The target is a bacterial GNAT family N-acetyltransferase: MEIAYSFDRIPTAQQIIELYNAAGLPRPTHDEKRIQQMYENSNLVVTAWVGEQLVGVSRCITDWVWSCYLADLAVSPDHKTTGIGKRLIELTKEKVGEQTMILLLSVPTAMEYYPKVGFSKENRSFIIHREK

The starting binder is an antibody Fv: VH: QVQLVQSGAEVKKPGASVKVSCKAFGYTFTSHSIHWVRQAPGQGLEWVGWIIPNSGMTRYAQKFQGRVTMTRDTSISTAYMELSRLRSDDTAVYYCARTGDEVYEGLDSWGQGTMVTVSS VL: DIQMTQSPSSVSASVGDRVTIACQASQYIGSFLNWYQQRPGKAPQLLIYKASNLQSGVPSRFSGSGSGTDFTLTINSLQPEDFATYYCQQSLITTRTFGGGTKLEIK

This is the structural model for those sequences.
Amino acid sequence: MEIAYSFDRIPTAQQIIELYNAAGLPRPTHDEKRIQQMYENSNLVVTAWVGEQLVGVSRCITDWVWSCYLADLAVSPDHKTTGIGKRLIELTKEKVGEQTMILLLSVPTAMEYYPKVGFSKENRSFIIHREK
Amino acid sequence: QVQLVQSGAEVKKPGASVKVSCKAFGYTFTSHSIHWVRQAPGQGLEWVGWIIPNSGMTRYAQKFQGRVTMTRDTSISTAYMELSRLRSDDTAVYYCARTGDEVYEGLDSWGQGTMVTVSS
Amino acid sequence: DIQMTQSPSSVSASVGDRVTIACQASQYIGSFLNWYQQRPGKAPQLLIYKASNLQSGVPSRFSGSGSGTDFTLTINSLQPEDFATYYCQQSLITTRTFGGGTKLEIK
Repeated sequence: MEIAYSFDRIPTAQQIIELYNAAGLPRPTHDEKRIQQMYENSNLVVTAWVGEQLVGVSRCITDWVWSCYLADLAVSPDHKTTGIGKRLIELTKEKVGEQTMILLLSVPTAMEYYPKVGFSKENRSFIIHREK
Repeated sequence: QVQLVQSGAEVKKPGASVKVSCKAFGYTFTSHSIHWVRQAPGQGLEWVGWIIPNSGMTRYAQKFQGRVTMTRDTSISTAYMELSRLRSDDTAVYYCARTGDEVYEGLDSWGQGTMVTVSS
Repeated sequence: DIQMTQSPSSVSASVGDRVTIACQASQYIGSFLNWYQQRPGKAPQLLIYKASNLQSGVPSRFSGSGSGTDFTLTINSLQPEDFATYYCQQSLITTRTFGGGTKLEIK
């Protein structure tokens, strides 16, 4: 099946929740309004579709000229071997340009994935954890 | 094939509101964003905003923030733009347009335009 | 917001001429620039997307080039139907912006 990518076909909160749960991405998927606000307040979202089914997403916050935080990357487990994750990253990189770094925090199960798609491990990060 | 058909011309007084419709044919309405672009007589193109029919998400140009509302009804494949507190300098042709099938976001199909005339 | 500056604002040329229209962005936009043609009394039509890709059905005499902040639309061997106004538009950020337009008049 052909996979369609888009910069402006934004999923519904329910489509996002279904993908995140299937992919095992630990986001607050029981809070639909919070998921919706995460997307409304992101300024770069790249989506992958098979027909009307959302099969991948890259959600970013960026200033377009220096920094891009890749907050969520999710790919349907049914399509993990089709290169969707790599393509989403490539499109994100193309969109933000060569002047912009892409920074992410990996879930533990993806620590070996990101080097394979062009990320360098970064050990200068500091975090104040969410309390809720 | 792909076609966007807009509502007819409107004549309004200052202070009124106008709601322009844009009906989509020949494609999956929820798979493409709808942009609204206006053109005052003898002037260039001015982006008003967009709506994502799938999610209902909107973004507006700063100039129109607080006066424009974009909505859609996915059951009839129709997008709407409502502009309130009209002024004479809102006189323009208002176009709807959709993004194309490619990821790179060109506006590949345009409505015929709706003339909105604001005069006292 | 990203400002788009087109030059010239108008140009007169003869059938068969080569015409070049420039568009400059106020900041880096990569290749996220589109070109539109608007004939008198008609809606705009997409000519070029992502700086250099011809839209389906557009004659090969049209071409686009550039990246970053500086972009060019070229019409080789100008035809009578090319009498129109041409607009560039950035599509990098959500708040799209158009250039001021370039009116092409046939001598």

The site spans a target loop around D8, R9 and I10 and a helix carrying L91, E94 and K95, with W64 nearby. The heavy chain covers the loop, and both chains meet the helix. Binder residues are marked heavy or light; unmarked residues belong to the target. Numbering runs sequentially along each chain rather than by an antibody scheme. All structures and binding effects here come from prediction, not measurement.

Mutant 1. Heavy S31 in CDR-H1 hydrogen-bonds to R9 and E52, and light I93 in CDR-L3 rests on W64. Where does a mutant with heavy S31D and light I93T stand relative to the starting design?

Result: Far behind in predicted binding, so the start remains the current lead. No reliable pose emerges. An aspartate beside E52 could be repelled, but the two changes are not separated.

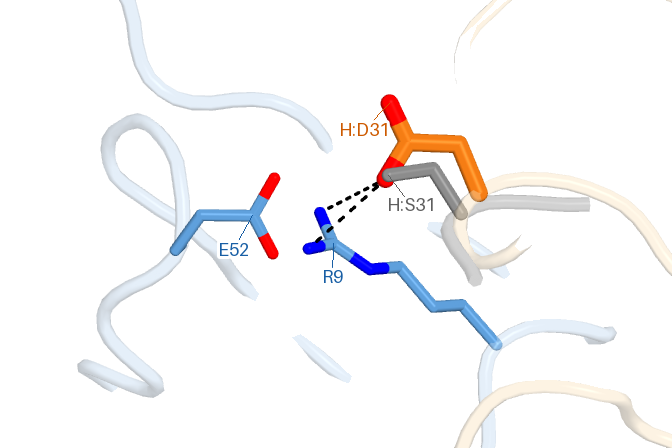
Heavy S31D with R9 and E52, showing the old side chain in gray, the new in orange and target residues in blue. These views use one predicted model apiece and draw its polar contacts as dashes; only those that persist from model to model count as bonds in the text.

Mutant 2. Heavy M57 in CDR-H2 touches I10 and E40, while light F32 in CDR-L1 lies against F7, E94 and K95. Are heavy M57L and light F32W likely to reinforce the interaction?

Result: Yes, it is predicted to be reinforced, and both changes enter the current lead. The tryptophan keeps the aromatic packing and adds hydrogen bonds to the backbone of E94 and K95. The leucine touches only E40. The new bonds are a plausible cause, though neither change is tested alone.

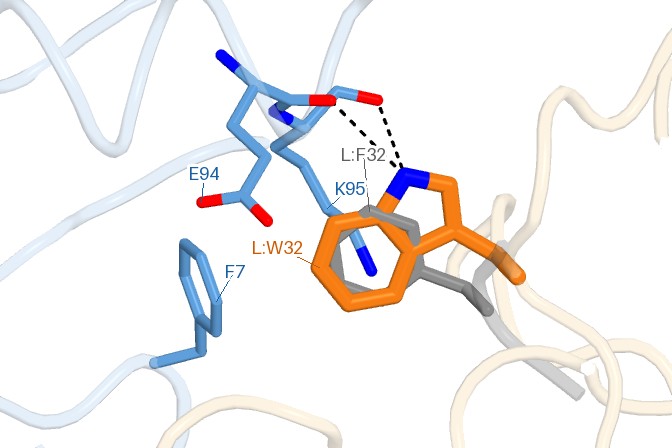
Light F32W with F7, E94 and K95.

Mutant 3. Light T94 in CDR-L3 only grazes N43 and W64. Does light T94R help or harm binding?

Result: Neither, really, by prediction, and it is not kept. The arginine hydrogen-bonds to the S42 backbone and leans on N43, but some heavy-chain packing against D8, R9 and E40 disappears. Gains and losses may cancel.

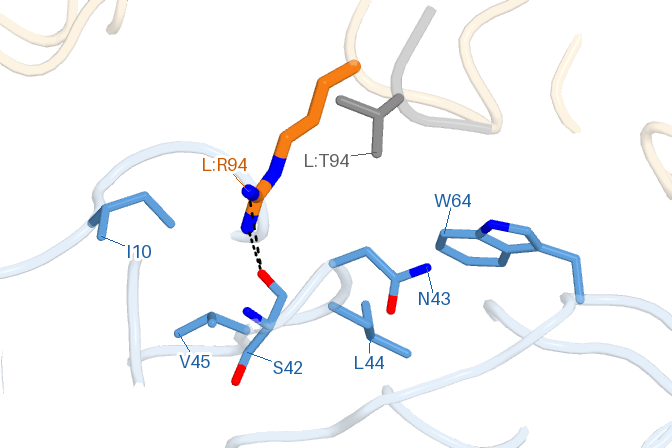
Light T94R with S42, N43 and W64.

Mutant 4. Heavy I52 in CDR-H2 sits against D8 and I10. Can heavy I52V be regarded as beneficial for engaging the target?

Result: Yes, it is computed to be beneficial, and it joins the current lead. The valine touches R9 and I10. Heavy T30 gains hydrogen bonds to R9 and E52, and heavy S55 to the I10 backbone. A smaller side chain probably lets the heavy loops settle closer to the target loop.

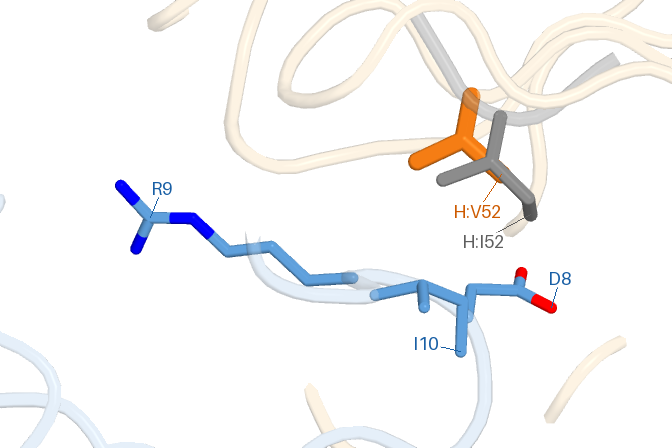
Heavy I52V with D8, R9 and I10.

Mutant 5. In CDR-H2, heavy N54 hydrogen-bonds to Q15 and the I10 backbone, and heavy L57 now touches I10. Do heavy N54Q and heavy L57W strengthen, weaken or preserve binding?

Result: They preserve it, by the computed estimate, and the current lead stays. The longer glutamine keeps Q15 and trades the I10 bond for contacts with R9 and W49. The tryptophan finds no lasting partner, so its extra surface seems to go unused.

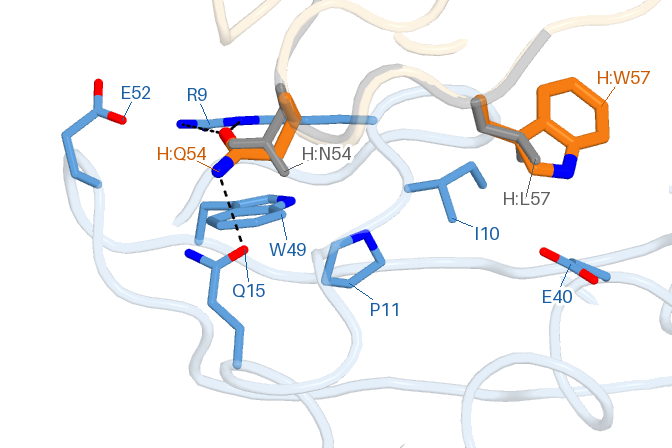
Heavy N54Q and heavy L57W with R9, I10, Q15, E40 and W49.

Mutant 6. Light Y28 in CDR-L1 rests on Q99. Where does light Y28H stand relative to the current lead?

Result: Level in predicted binding, and it is not adopted. Histidine makes the same contact, which suggests that either ring suffices here.

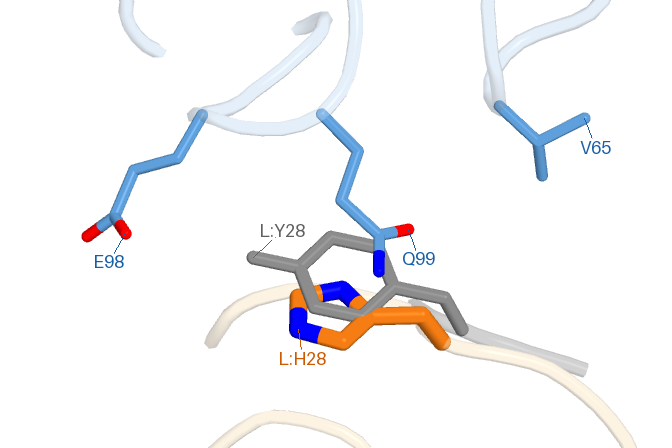
Light Y28H with V65, E98 and Q99.

Mutant 7. Heavy T99 in CDR-H3 touches and hydrogen-bonds to D8, and light S91 in CDR-L3 bonds to K95 through its own backbone. Are heavy T99I and light S91D likely to reinforce the interaction?

Result: No, the prediction leaves it as is, and neither is kept. The isoleucine touches D8 but cannot hydrogen-bond, while the aspartate retains the backbone bond. Heavy E105 loses its salt bridge to K95, perhaps offset by new bonds from heavy Y104 to R87 and E94.

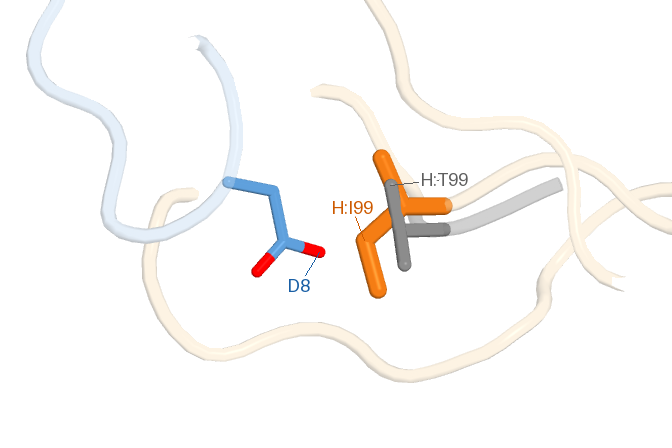
Heavy T99I with D8.

Mutant 8. Heavy S55 in CDR-H2 bonds to the I10 backbone and touches T12. Heavy V103 in CDR-H3 nestles among Y5, F7 and L91. Do heavy S55Y and heavy V103W help or harm binding?

Result: They harm predicted binding severely and are dropped. The complex cannot be placed with confidence, so contacts offer no explanation. Large rings in place of small side chains may crowd the interface.

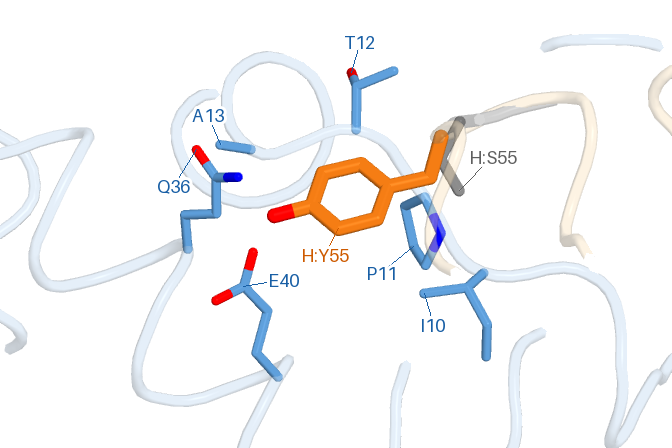
Heavy S55Y with I10, T12, Q36 and E40.

Mutant 9. Heavy Y104 in CDR-H3 has no stable target contact in the current lead, and light I93 rests on W64. Can heavy Y104R and light I93T be regarded as beneficial?

Result: Yes, they benefit modelled binding, and both enter the current lead. The arginine also lacks a stable partner, and the threonine still touches W64, so local contacts do not explain the gain. Elsewhere, heavy R59 reaches the S42 backbone and light L92 packs against K95. Since light I93T is tolerated here, heavy S31D becomes the likelier culprit in mutant 1.

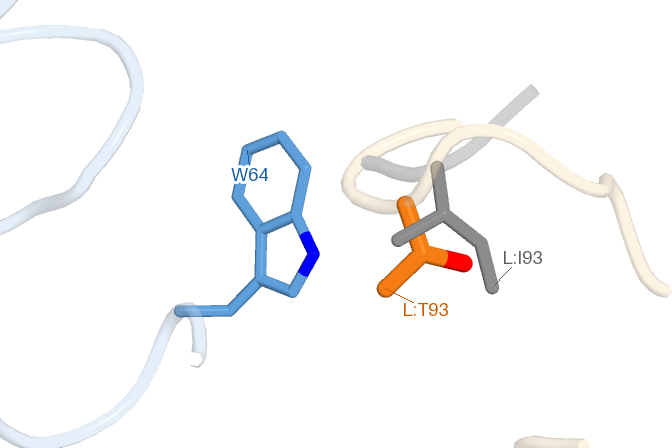
Light I93T with W64.

Mutant 10. Heavy S31 touches R9, and light W32 lies against F7, E94 and K95, hydrogen-bonding to the helix backbone. Do heavy S31E and light W32D strengthen, weaken or preserve binding?

Result: They weaken it, by this prediction, and are discarded. The aspartate forms a salt bridge with K95 but gives up the ring's packing and backbone bonds. The glutamate still touches R9 but brings negative charge near E52. Either could account for the loss.

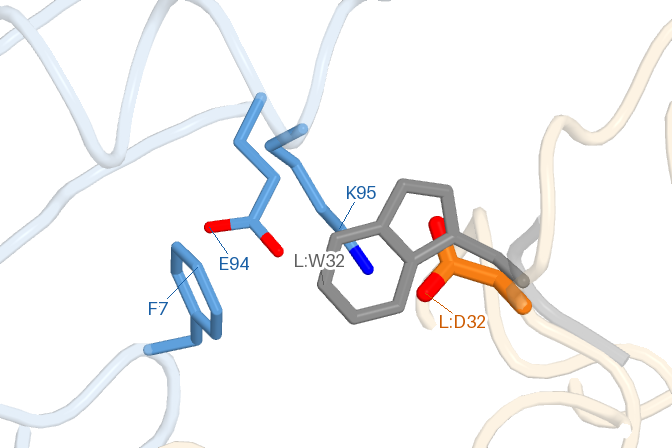
Light W32D with F7, E94 and K95.

Mutant 11. Heavy S31 lies against R9, and heavy S55 meets T12 and the I10 backbone. Where does a mutant with heavy S31D and heavy S55Y stand relative to the current lead?

Result: Far behind in computed binding, and neither change is kept. The aspartate pairs with R9 but sits close to E52. The tyrosine touches I10, Q36 and E40, bonding to the backbone of Q36 instead of I10. The new contacts apparently fail to repay the charge repulsion, the lost I10 bond, or both.

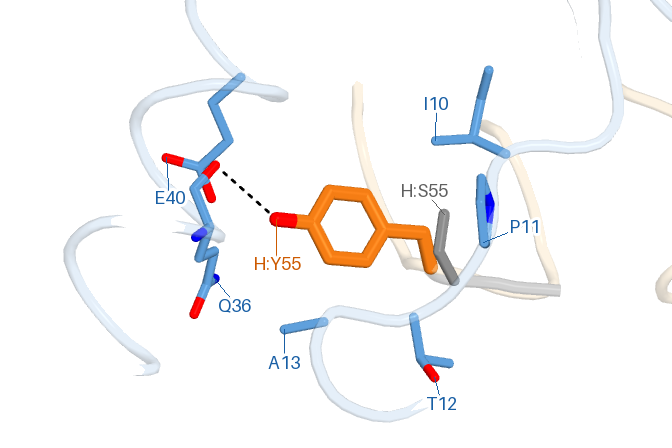
Heavy S55Y with I10, T12, Q36 and E40.

Mutant 12. Heavy T99 hydrogen-bonds to D8, and light T93 touches W64. Are heavy T99I and light T93F likely to reinforce the interaction?

Result: No, it is predicted to be undermined, so the current lead stays. Both new side chains touch the same partners as before, but the bond to D8 is gone, as is that from heavy R59 to S42. Heavy T99I also appears in the neutral mutant 7, so either the phenylalanine is costly or that earlier setting compensates for the isoleucine.

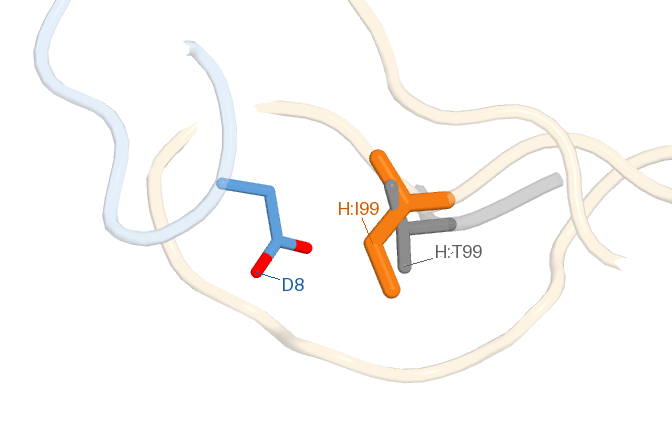
Heavy T99I with D8.

Mutant 13. Heavy R59 in CDR-H2 bonds to the backbone of E40 and S42, and heavy T99 bonds to D8. Do heavy R59Y and heavy T99N help or harm binding?

Result: Neither, really, in the model, and they are not carried forward. The asparagine preserves the bond and packing with D8. The tyrosine makes no persistent contact, which suggests that the arginine's bonds are dispensable.

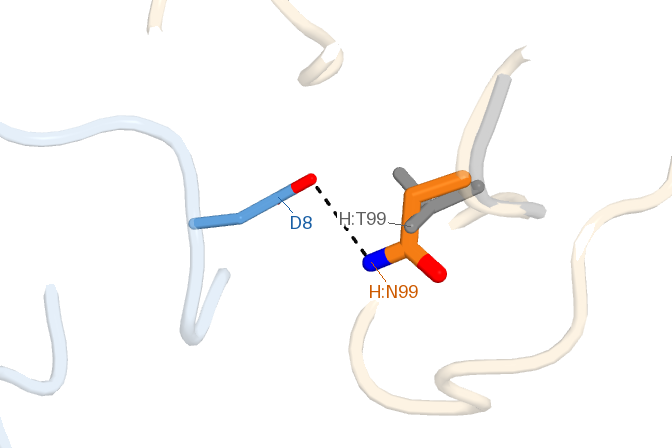
Heavy T99N with D8.

Mutant 14. Heavy V103 fits against Y5, S6, F7 and L91, while light T94 brushes N43 and W64. Can heavy V103F and light T94Y be regarded as beneficial?

Result: No, they are predicted to be inconsequential and are left out. The phenylalanine retains only F7 and L91, while the tyrosine meets N43 and bonds to the V45 backbone. A gain on the light chain may balance a poorer fit on the heavy.

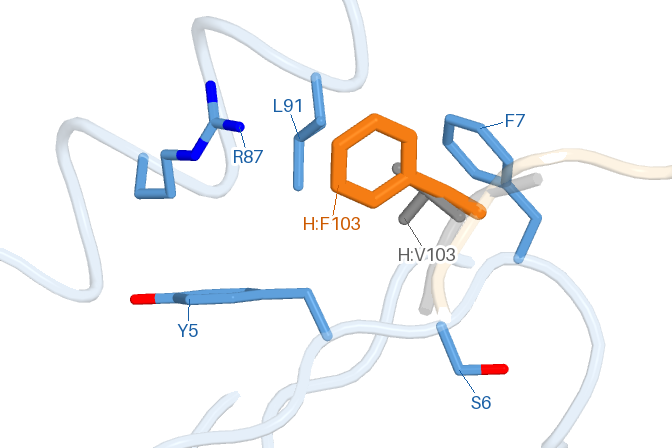
Heavy V103F with Y5, S6, F7 and L91.

Mutant 15. Light W32 covers F7, E94 and K95, and light R96 in CDR-L3 scarcely reaches D8. Do light W32D and light R96V strengthen, weaken or preserve binding?

Result: They greatly weaken predicted binding and are rejected. There is no trustworthy pose to inspect. Losing the tryptophan is a reasonable suspect, as in mutant 10, though removing a positive charge near D8 may contribute.

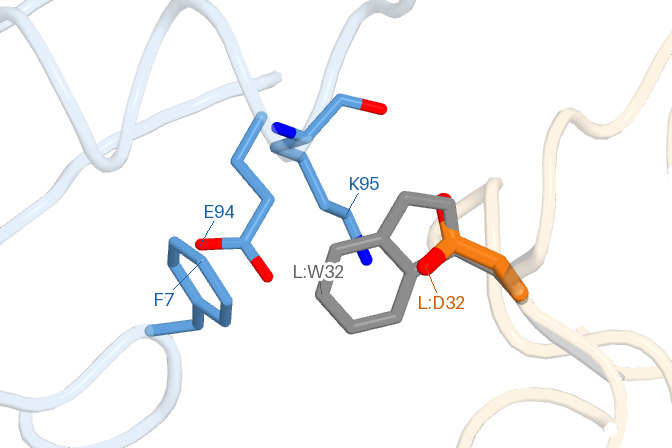
Light W32D laid onto the earlier design's pose, with F7, E94 and K95.

Mutant 16. Heavy V52 rests against R9 and I10. Where does heavy V52S stand relative to the current lead?

Result: Ahead in predicted binding, and it becomes the current lead. The serine still touches I10 and hydrogen-bonds to the backbone of D8 and I10, while heavy W50 and heavy S55 gain packing against I10. As in mutant 4, less bulk probably allows a closer fit, and a hydroxyl suits the loop's exposed backbone.

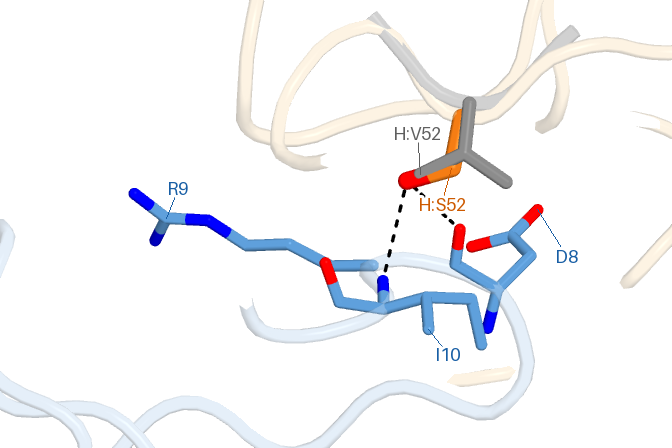
Heavy V52S with D8, R9 and I10.

Mutant 16 is the best design overall, far ahead of the start in predicted binding and with a confidently modelled interface. It carries heavy I52S, heavy M57L, heavy Y104R, light F32W and light I93T.

Its sequence is: VH: QVQLVQSGAEVKKPGASVKVSCKAFGYTFTSHSIHWVRQAPGQGLEWVGWISPNSGLTRYAQKFQGRVTMTRDTSISTAYMELSRLRSDDTAVYYCARTGDEVREGLDSWGQGTMVTVSS VL: DIQMTQSPSSVSASVGDRVTIACQASQYIGSWLNWYQQRPGKAPQLLIYKASNLQSGVPSRFSGSGSGTDFTLTINSLQPEDFATYYCQQSLTTTRTFGGGTKLEIK

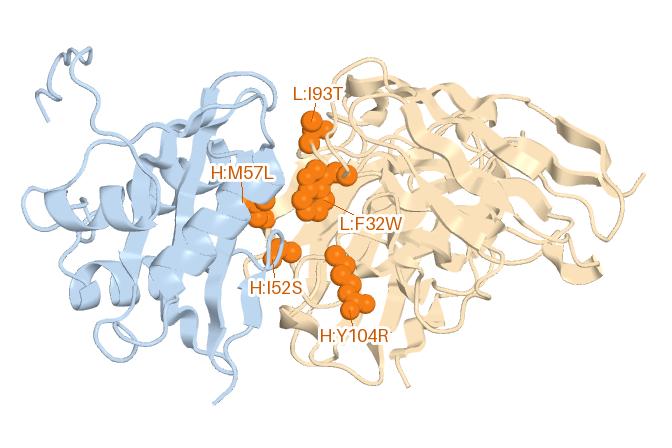
The final complex, with the target in pale blue, the binder in pale orange and side chains that differ from the start as orange spheres.

Along the target loop from D8 to I10, the predictions favor small polar side chains that can hydrogen-bond. The clearest evidence is at heavy 52, where isolated changes from isoleucine to valine to serine each improve computed binding. Heavy S33 and heavy T99 bond to D8, and heavy N54 and heavy S55 to the I10 backbone, with heavy W50 packing alongside.

At F7 and the helix, the predictions favor an aromatic at light 32, with tryptophan in the best design, and a hydrophobic residue at heavy 103, where valine is enough. Light K50 and heavy E105 supply opposite charges for E94 and K95, while light L92 and light T93 cover W64. Light 28, light 94 and heavy 59 appear tolerant of the changes tried.

The predictions argue against acids at heavy 31 near E52, aspartate at light 32 and tyrosine at heavy 55, and less firmly against tryptophan at heavy 103, phenylalanine at light 93 and valine at light 96. All of these warnings rest on paired changes. Overall, the modelled site appears to reward close fit and backbone hydrogen bonds more than added bulk or a new salt bridge.